Client: The target is a BLUF domain-containing protein from Acinetobacter: MTFQLCYASKTTSPHHQILNDLRDILGEARDFNILHQVQGVLYFADEHFFQCLEGEEVIILHVLEKLHKDPRHHQIKLFRAGHVEQGHFSQWSMKYVRRNGKIQQYFESKGYKHFRPLSLDEQDIPTLLKLLYEIEQPEEFV

The starting minibinder is: NEQARVLDEFADIVNLFAEDADEFGELLREFRRRPDPRIMRRIRSAVEDFQAGKLSEEEIRERLEEIGELIERELNQ

Structure prediction before any mutation:
């Protein structure tokens, strides 16, 4: 049993700043996640974040409080917060999934030309998580 | 060393903005083995312009497409 939190949000930064934001976010998240046995996935495309975090409930809820105060994004939409029997991302302190055609095709099948995670409902999330888990990419974002 | 840093930065830009980051990443991996100096200059210029905030998102994609085509042509010789 692990506590799982999924959310989407929109960046507040201009596109030339987004790369630095991602580097900072990934570095901070990986350091924190190793220390606190948190695992997860992050996807960024078309000015939007999607993230899933898994770990101890108290720790994940603490992270949620910090996410609401983080000025690098806004329009936060929560999809899932609760216990699950098995996590999806136990191999990663934070799996960063680079822009990917399978995710693009999923949103296109829903009628969206771009990555629009704020348009999703909770019932859409298991499919998105499966895609993010299955995507293999040879290089990690630094 | 300096060349590697520029290529790493360019790879990160590709990952954010290219239509197919995985496909472009394959091209860039092959390019790193024998970097053509003329293409390398275009990559450096694109990185510098991006970091300076001089490029719109469309202009970034256009630069990436142009560079990708140059790399493909070089690799297919």
């Amino acid at each position: 049993m692990t506590f799982q939190l999924c959310y989407a949000s929109k960046t507040t930064s201009p596109h030339h700043q987004i790369l630095n934001d991602l580097r900072d976010i990934l570095g901070e998240a990986r350091d924190f996640n190793i220390l606190h046995q948190v695992q997860g996935v992050l996807y960024f495309a078309d000015e939007h974040f999607f993230q899933c975090l898994e770990g101890e409930e108290v720790i994940i809820l603490h992270v949620l409080e910090k996410l609401h105060k983080d000025p690098r994004h806004h329009q936060i939409k929560l999809f899932r917060a609760g216990h699950v029997e098995q996590g999806h991302f136990s191999q990663w302190s934070m799996k960063y999934v680079r822009r990917n055609g399978k995710i693009q095709q999923y949103f296109e099948s829903k009628g969206y030309k771009h990555f629009r995670p704020l348009s999703l409902d909770e019932q859409d999330i298991p499919t998105l998580l499966k895609l993010l888990y299955e995507i293999e990419q040879p290089e990690e974002f630094v | 060393n300096e060349q590697a840093r520029v290529l790493d930065e360019f790879a990160d830009i590709v990952n954010l903005f290219a239509e197919d980051a995985d496909e472009f990443g394959e091209l860039l991996r092959e390019f790193r083995r024998r970097p053509d100096p003329r293409i390398m200059r275009r990559i450096r210029s694109a990185v510098e312009d991006f970091q300076a905030g001089k490029l719109s998102e469309e202009e970034i994609r256009e630069r990436l497409e142009e560079i990708g085509e140059l790399i493909e042509r070089e690799l297919n010789q």

Where do they meet?

Consultant: The site includes the target's helical stretch from H15 to R23, nearby F44, the acidic pair D46 and E47, and loops around R98 and Q137. All structures and outcomes here are computed, and none comes from an assay. Each round is compared with the reference, the best design so far.

Client: The first substitution is G53T, at a loop glycine that grazes target H16.

Consultant: It is predicted to bind far more weakly, and no reliable pose emerges. The loop may need a backbone shape that glycine adopts most easily.

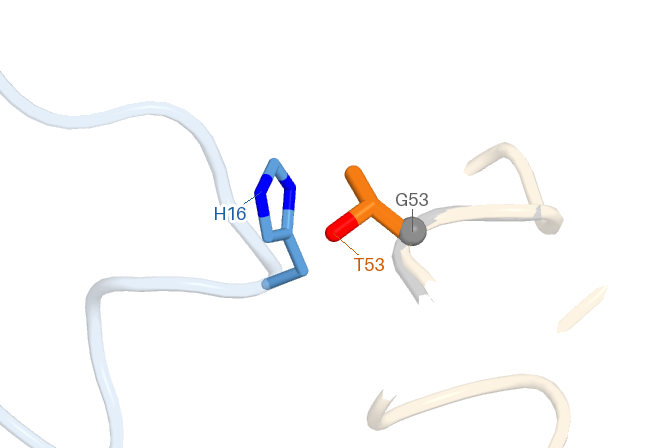
G53T on the reference pose beside target H16, with the old side chain gray, the new orange and the target blue. Here and below, any dashes link polar atoms that lie close in one sampled model; only those that persist from model to model count as bonds in the text.

Client: What about G53H/E57N? Binder E57 lies near the like charges of target D46 and E47.

Consultant: The pair is computed to be strongly unfavorable, with an uncertain pose. Any relief from repulsion may be outweighed by losing the glycine.

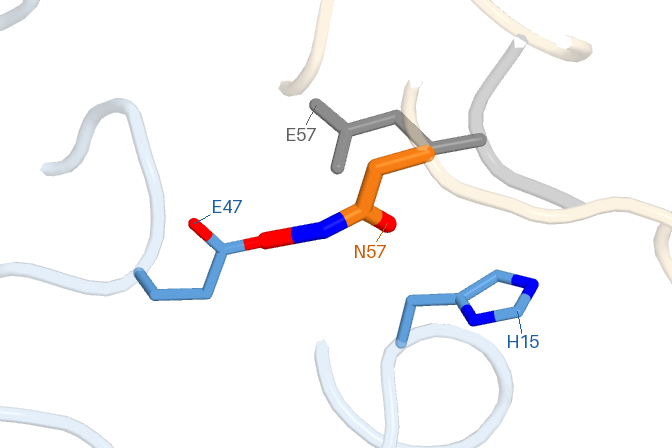
E57N with target H15 and E47.

Client: And E9H/G53A, where binder E9 forms a salt bridge with target R23?

Consultant: That is expected to hurt badly, leaving no dependable pose. Both an acid and the glycine go, so either could be responsible.

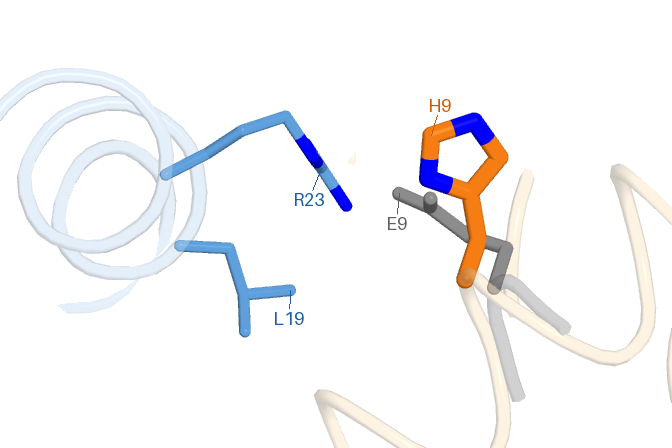
E9H with target L19 and R23.

Client: In D12E/E74A, D12 pairs with target R23 and rests on L19 and F141, while E74 has no lasting contact.

Consultant: Predicted binding is about the same. E12 keeps the packing and trades the salt bridge for a hydrogen bond to target V142's backbone, perhaps an even exchange. The starting design remains the reference.

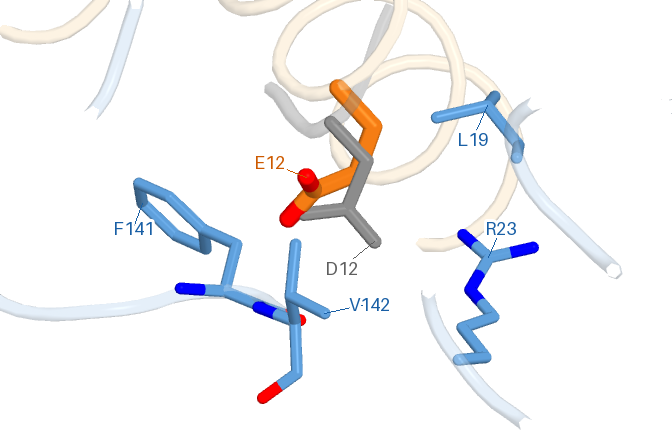
D12E with target L19, R23, F141 and V142.

Client: How does F50Y/Q51F fare? F50 lies against target H16 and L19, and Q51 makes no steady contact.

Consultant: It is predicted to bind more tightly and becomes the reference. Y50 hydrogen-bonds to the backbone of target H15 and L19 while packing against both and H16, and F51 covers L19. Tyrosine's hydroxyl and the extra nonpolar surface could each contribute.

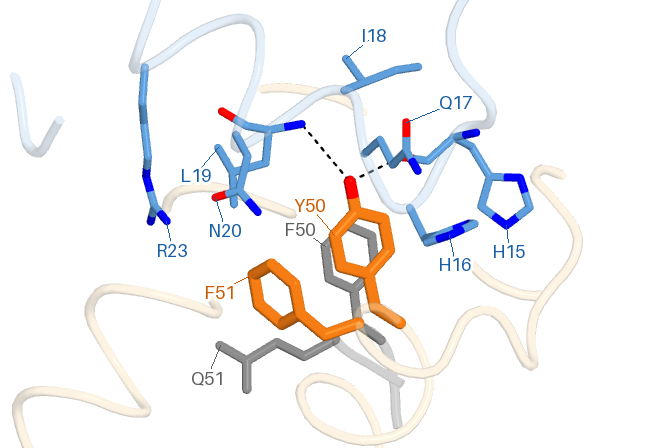
F50Y/Q51F with target H15, H16 and L19.

Client: Next is E19P/D22E. Binder E19 skims target R99 and Q104, and D22 now pairs with target R98 and hydrogen-bonds to Q137.

Consultant: The computed effect is neutral, so neither is kept. P19 brushes target R99 to G101, and E22 only grazes R98 and N100. Those bonds of D22 may be dispensable.

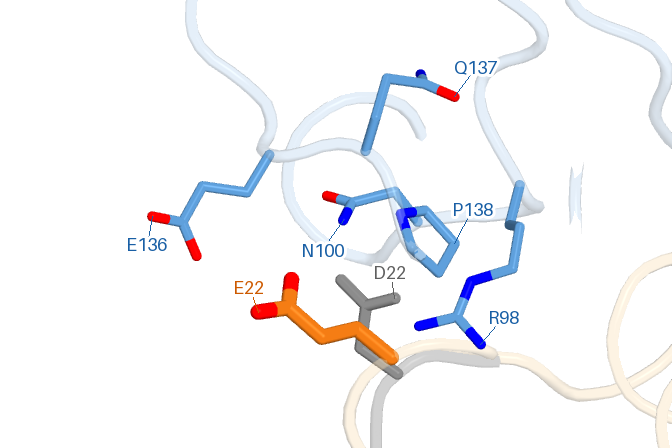
D22E with target R98, N100 and Q137.

Client: Then D22R/S56V, changing that same aspartate and a serine that lightly touches target H15?

Consultant: Binding is predicted to be much weaker, without a trustworthy pose. Arginine may repel target R98, though the valine could also disturb its loop.

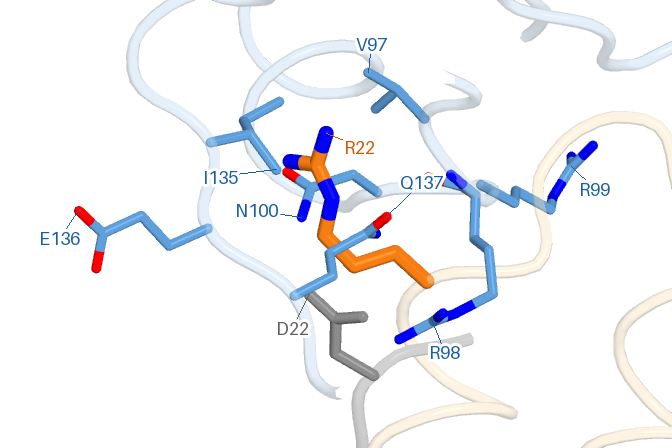
D22R on the reference pose, with target R98, R99 and Q137.

Client: G25N changes a glycine in the binder's second helix with no regular target contact.

Consultant: It is computed to be favorable and joins the reference. N25 only skims target R98, but binder N15 gains a backbone-to-backbone hydrogen bond with target R99. Replacing a flexible glycine may steady this region.

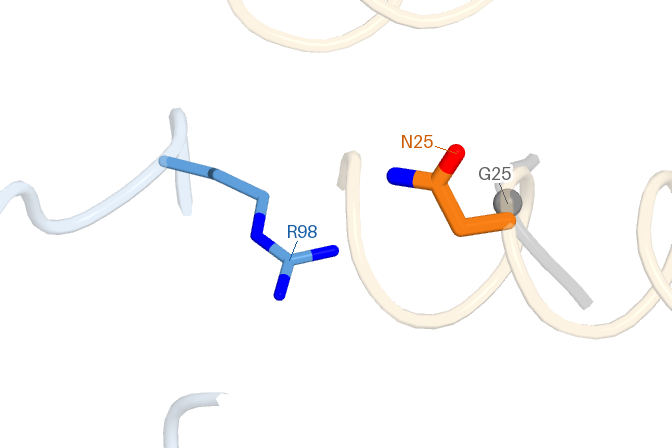
G25N with target R98.

Client: What of A21P/F51K? The A21 backbone bonds to target R99's backbone, and F51 sits on target L19.

Consultant: This is expected to hurt greatly. P21 merely rests against R99, and K51 just reaches target H16. Binder N15 loses its backbone bond, and binder R61 a salt bridge to target D46. Proline lacks a backbone NH and lysine suits a leucine patch poorly, so both are suspects.

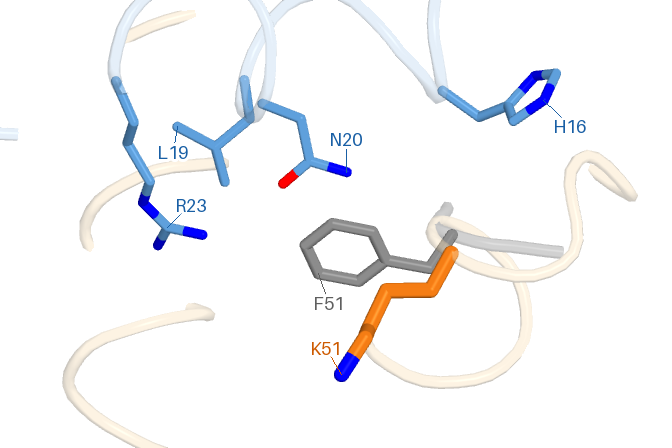
F51K with target H16 and L19.

Client: And D22S/G53K? In this model D22 only skirts the target loops around R98 and E136, and G53 grazes H16.

Consultant: The result is computed to be highly unfavorable. S22 has no stable contact, while K53 leans on target H16. That added contact may not repay the loss of glycine.

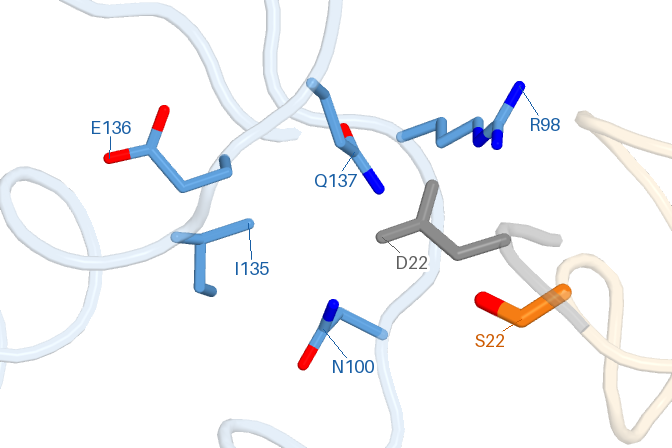
D22S with target R98, N100 and Q137.

Client: A21Y/G53Q alters the alanine bonded to target R99 and the glycine by target H16.

Consultant: It is predicted to bind far more weakly, with no credible pose. Tyrosine may crowd the target loop, but losing G53 could suffice.

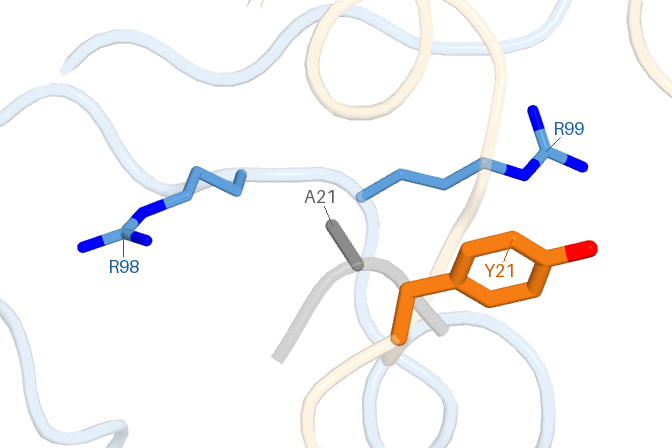
A21Y on the reference pose, with target R98 and R99.

Client: What about N15S alone? Binder N15 lies along target R98 and bonds to R99's backbone.

Consultant: That is expected to hurt. S15 still touches R98, but the backbone bond disappears. Asparagine's side chain probably helps position the main chain.

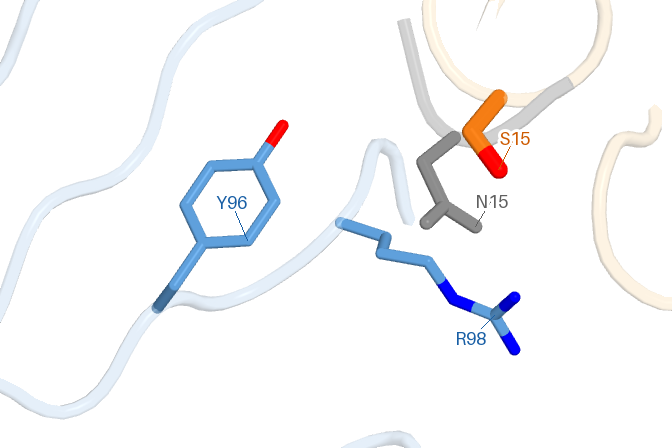
N15S with target Y96 and R98.

Client: In A21Q/S56N, A21 has its bond to target R99, and S56 grazes target H15.

Consultant: Predicted binding is weaker. Q21 packs against target R98 and R99, and N56 still grazes H15. Binder D12 gains packing on target F141 and N15 a hydrogen bond to R98, yet both backbone-to-backbone bonds to R99 vanish. A larger residue at 21 may hold the backbones apart.

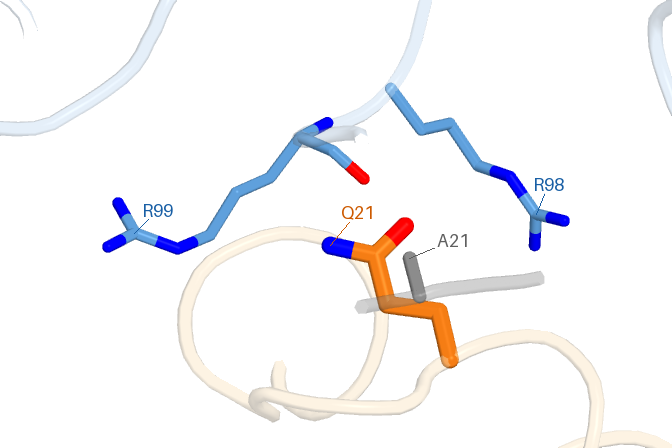
A21Q with target R98 and R99.

Client: How about A18G/Y50H? A18's backbone bonds to target R99, and Y50 grips target H15, H16 and L19.

Consultant: It is computed to be very unfavorable. G18 scarcely reaches R99, and H50 keeps only packing on H15 and H16. Binder N15's backbone bond, R61's salt bridge and L16's contact with target L22 also go. Two anchors seem to loosen together.

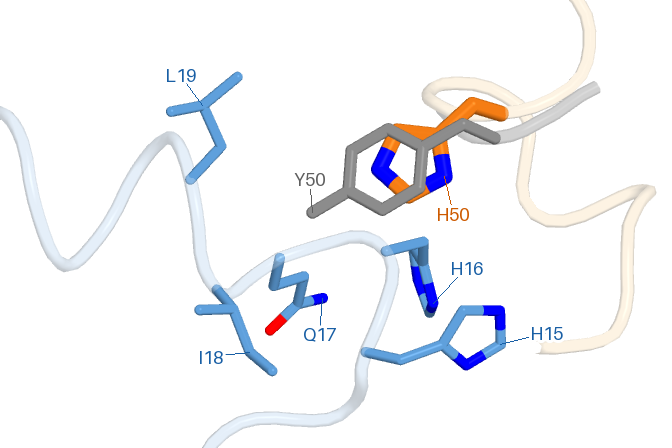
Y50H with target H15, H16 and L19.

Client: And D8Q/E19P? D8 has no steady partner, and binder E19 brushes target R99 to G101.

Consultant: This is expected to help, and both enter the reference. Q8 grazes target E140, and P19 keeps the same light contacts, which explains little. Removing an acid near E140 or stiffening the loop might matter.

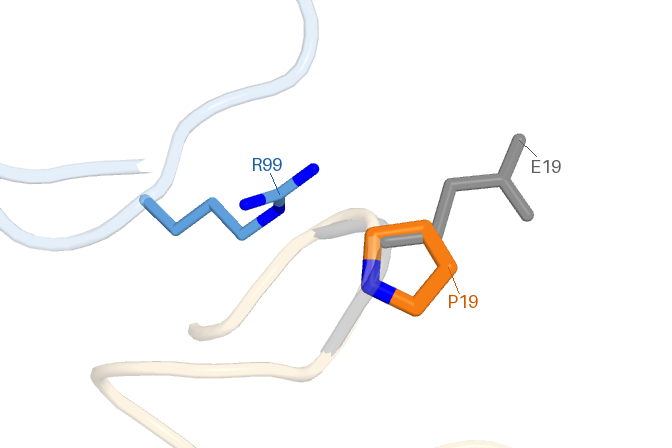
E19P with target R99.

Client: L28I/A46V changes two helix residues without lasting target contacts.

Consultant: Predicted binding is essentially unchanged, and the reference stands. Neither new residue engages the target, which probably explains it.

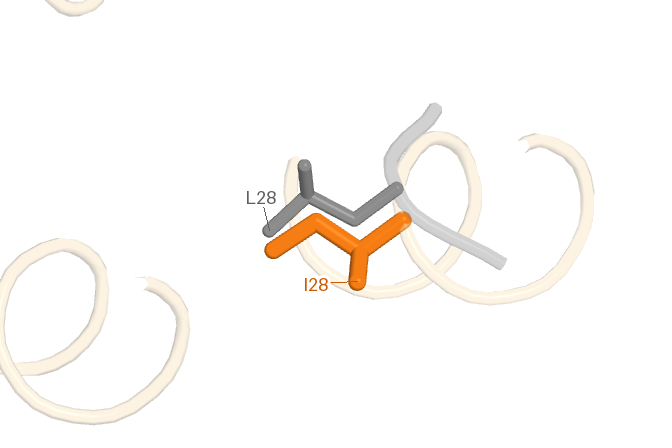
L28I, with no target residue close enough to draw.

Client: What about L16F/E57Q? Binder L16 nestles among target I18, L19, L22 and F44, and E57 rests on H15 near the acidic pair.

Consultant: It is predicted to bind much more weakly. F16 loses target F44, although Q57 keeps H15 and binder N15 gains a hydrogen bond to target R98. The ring may fit the pocket poorly, but E57Q is not cleared.

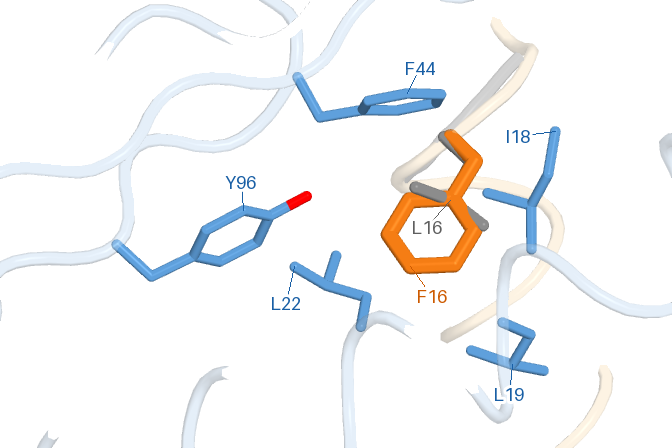
L16F with target I18, L19, L22 and F44.

Client: In D22L/F51R, D22 is again bonded to target R98 and Q137, and F51 covers target L19.

Consultant: The pair is computed to be unfavorable. L22 meets target P138 instead, and R51 barely reaches H16, though binder F17 gains a backbone bond to target R99. Uncovering L19 or losing the acid could account for it.

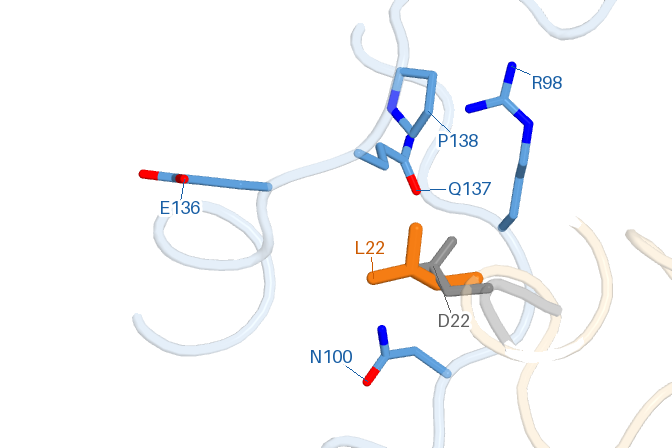
D22L with target R98, Q137 and P138.

Client: Which design comes out best?

Consultant: The one carrying D8Q/E19P/G25N/F50Y/Q51F, which has a confidently modelled interface and is predicted to bind far more tightly than the start: NEQARVLQEFADIVNLFAPDADEFNELLREFRRRPDPRIMRRIRSAVEDYFAGKLSEEEIRERLEEIGELIERELNQ

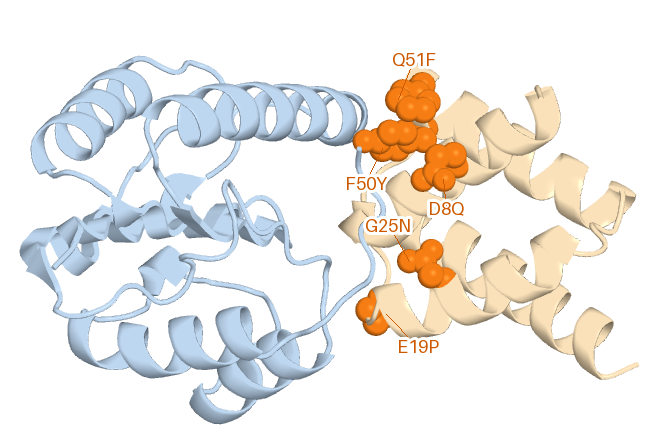
The final complex, target pale blue and binder pale orange, with changed side chains as orange spheres.

Client: So what does this target want?

Consultant: The predictions favor nonpolar cover around target L19: leucine at binder 16, tyrosine at 50 with its bonds to the target backbone, and phenylalanine at 51. They also favor backbone bonding to target R99 from binder N15, A18 and a small A21, with asparagine over glycine at 25. Acids at binder 9, 12 and 22 complement target R23 and R98, and binder R61 pairs with target D46, though none is shown to be essential alone.

Every variant replacing binder G53 is predicted to bind much more weakly. On evidence from paired substitutions, the predictions also argue against proline or bulk at 21, an aromatic ring at 16, and positive charge at 22 or 51.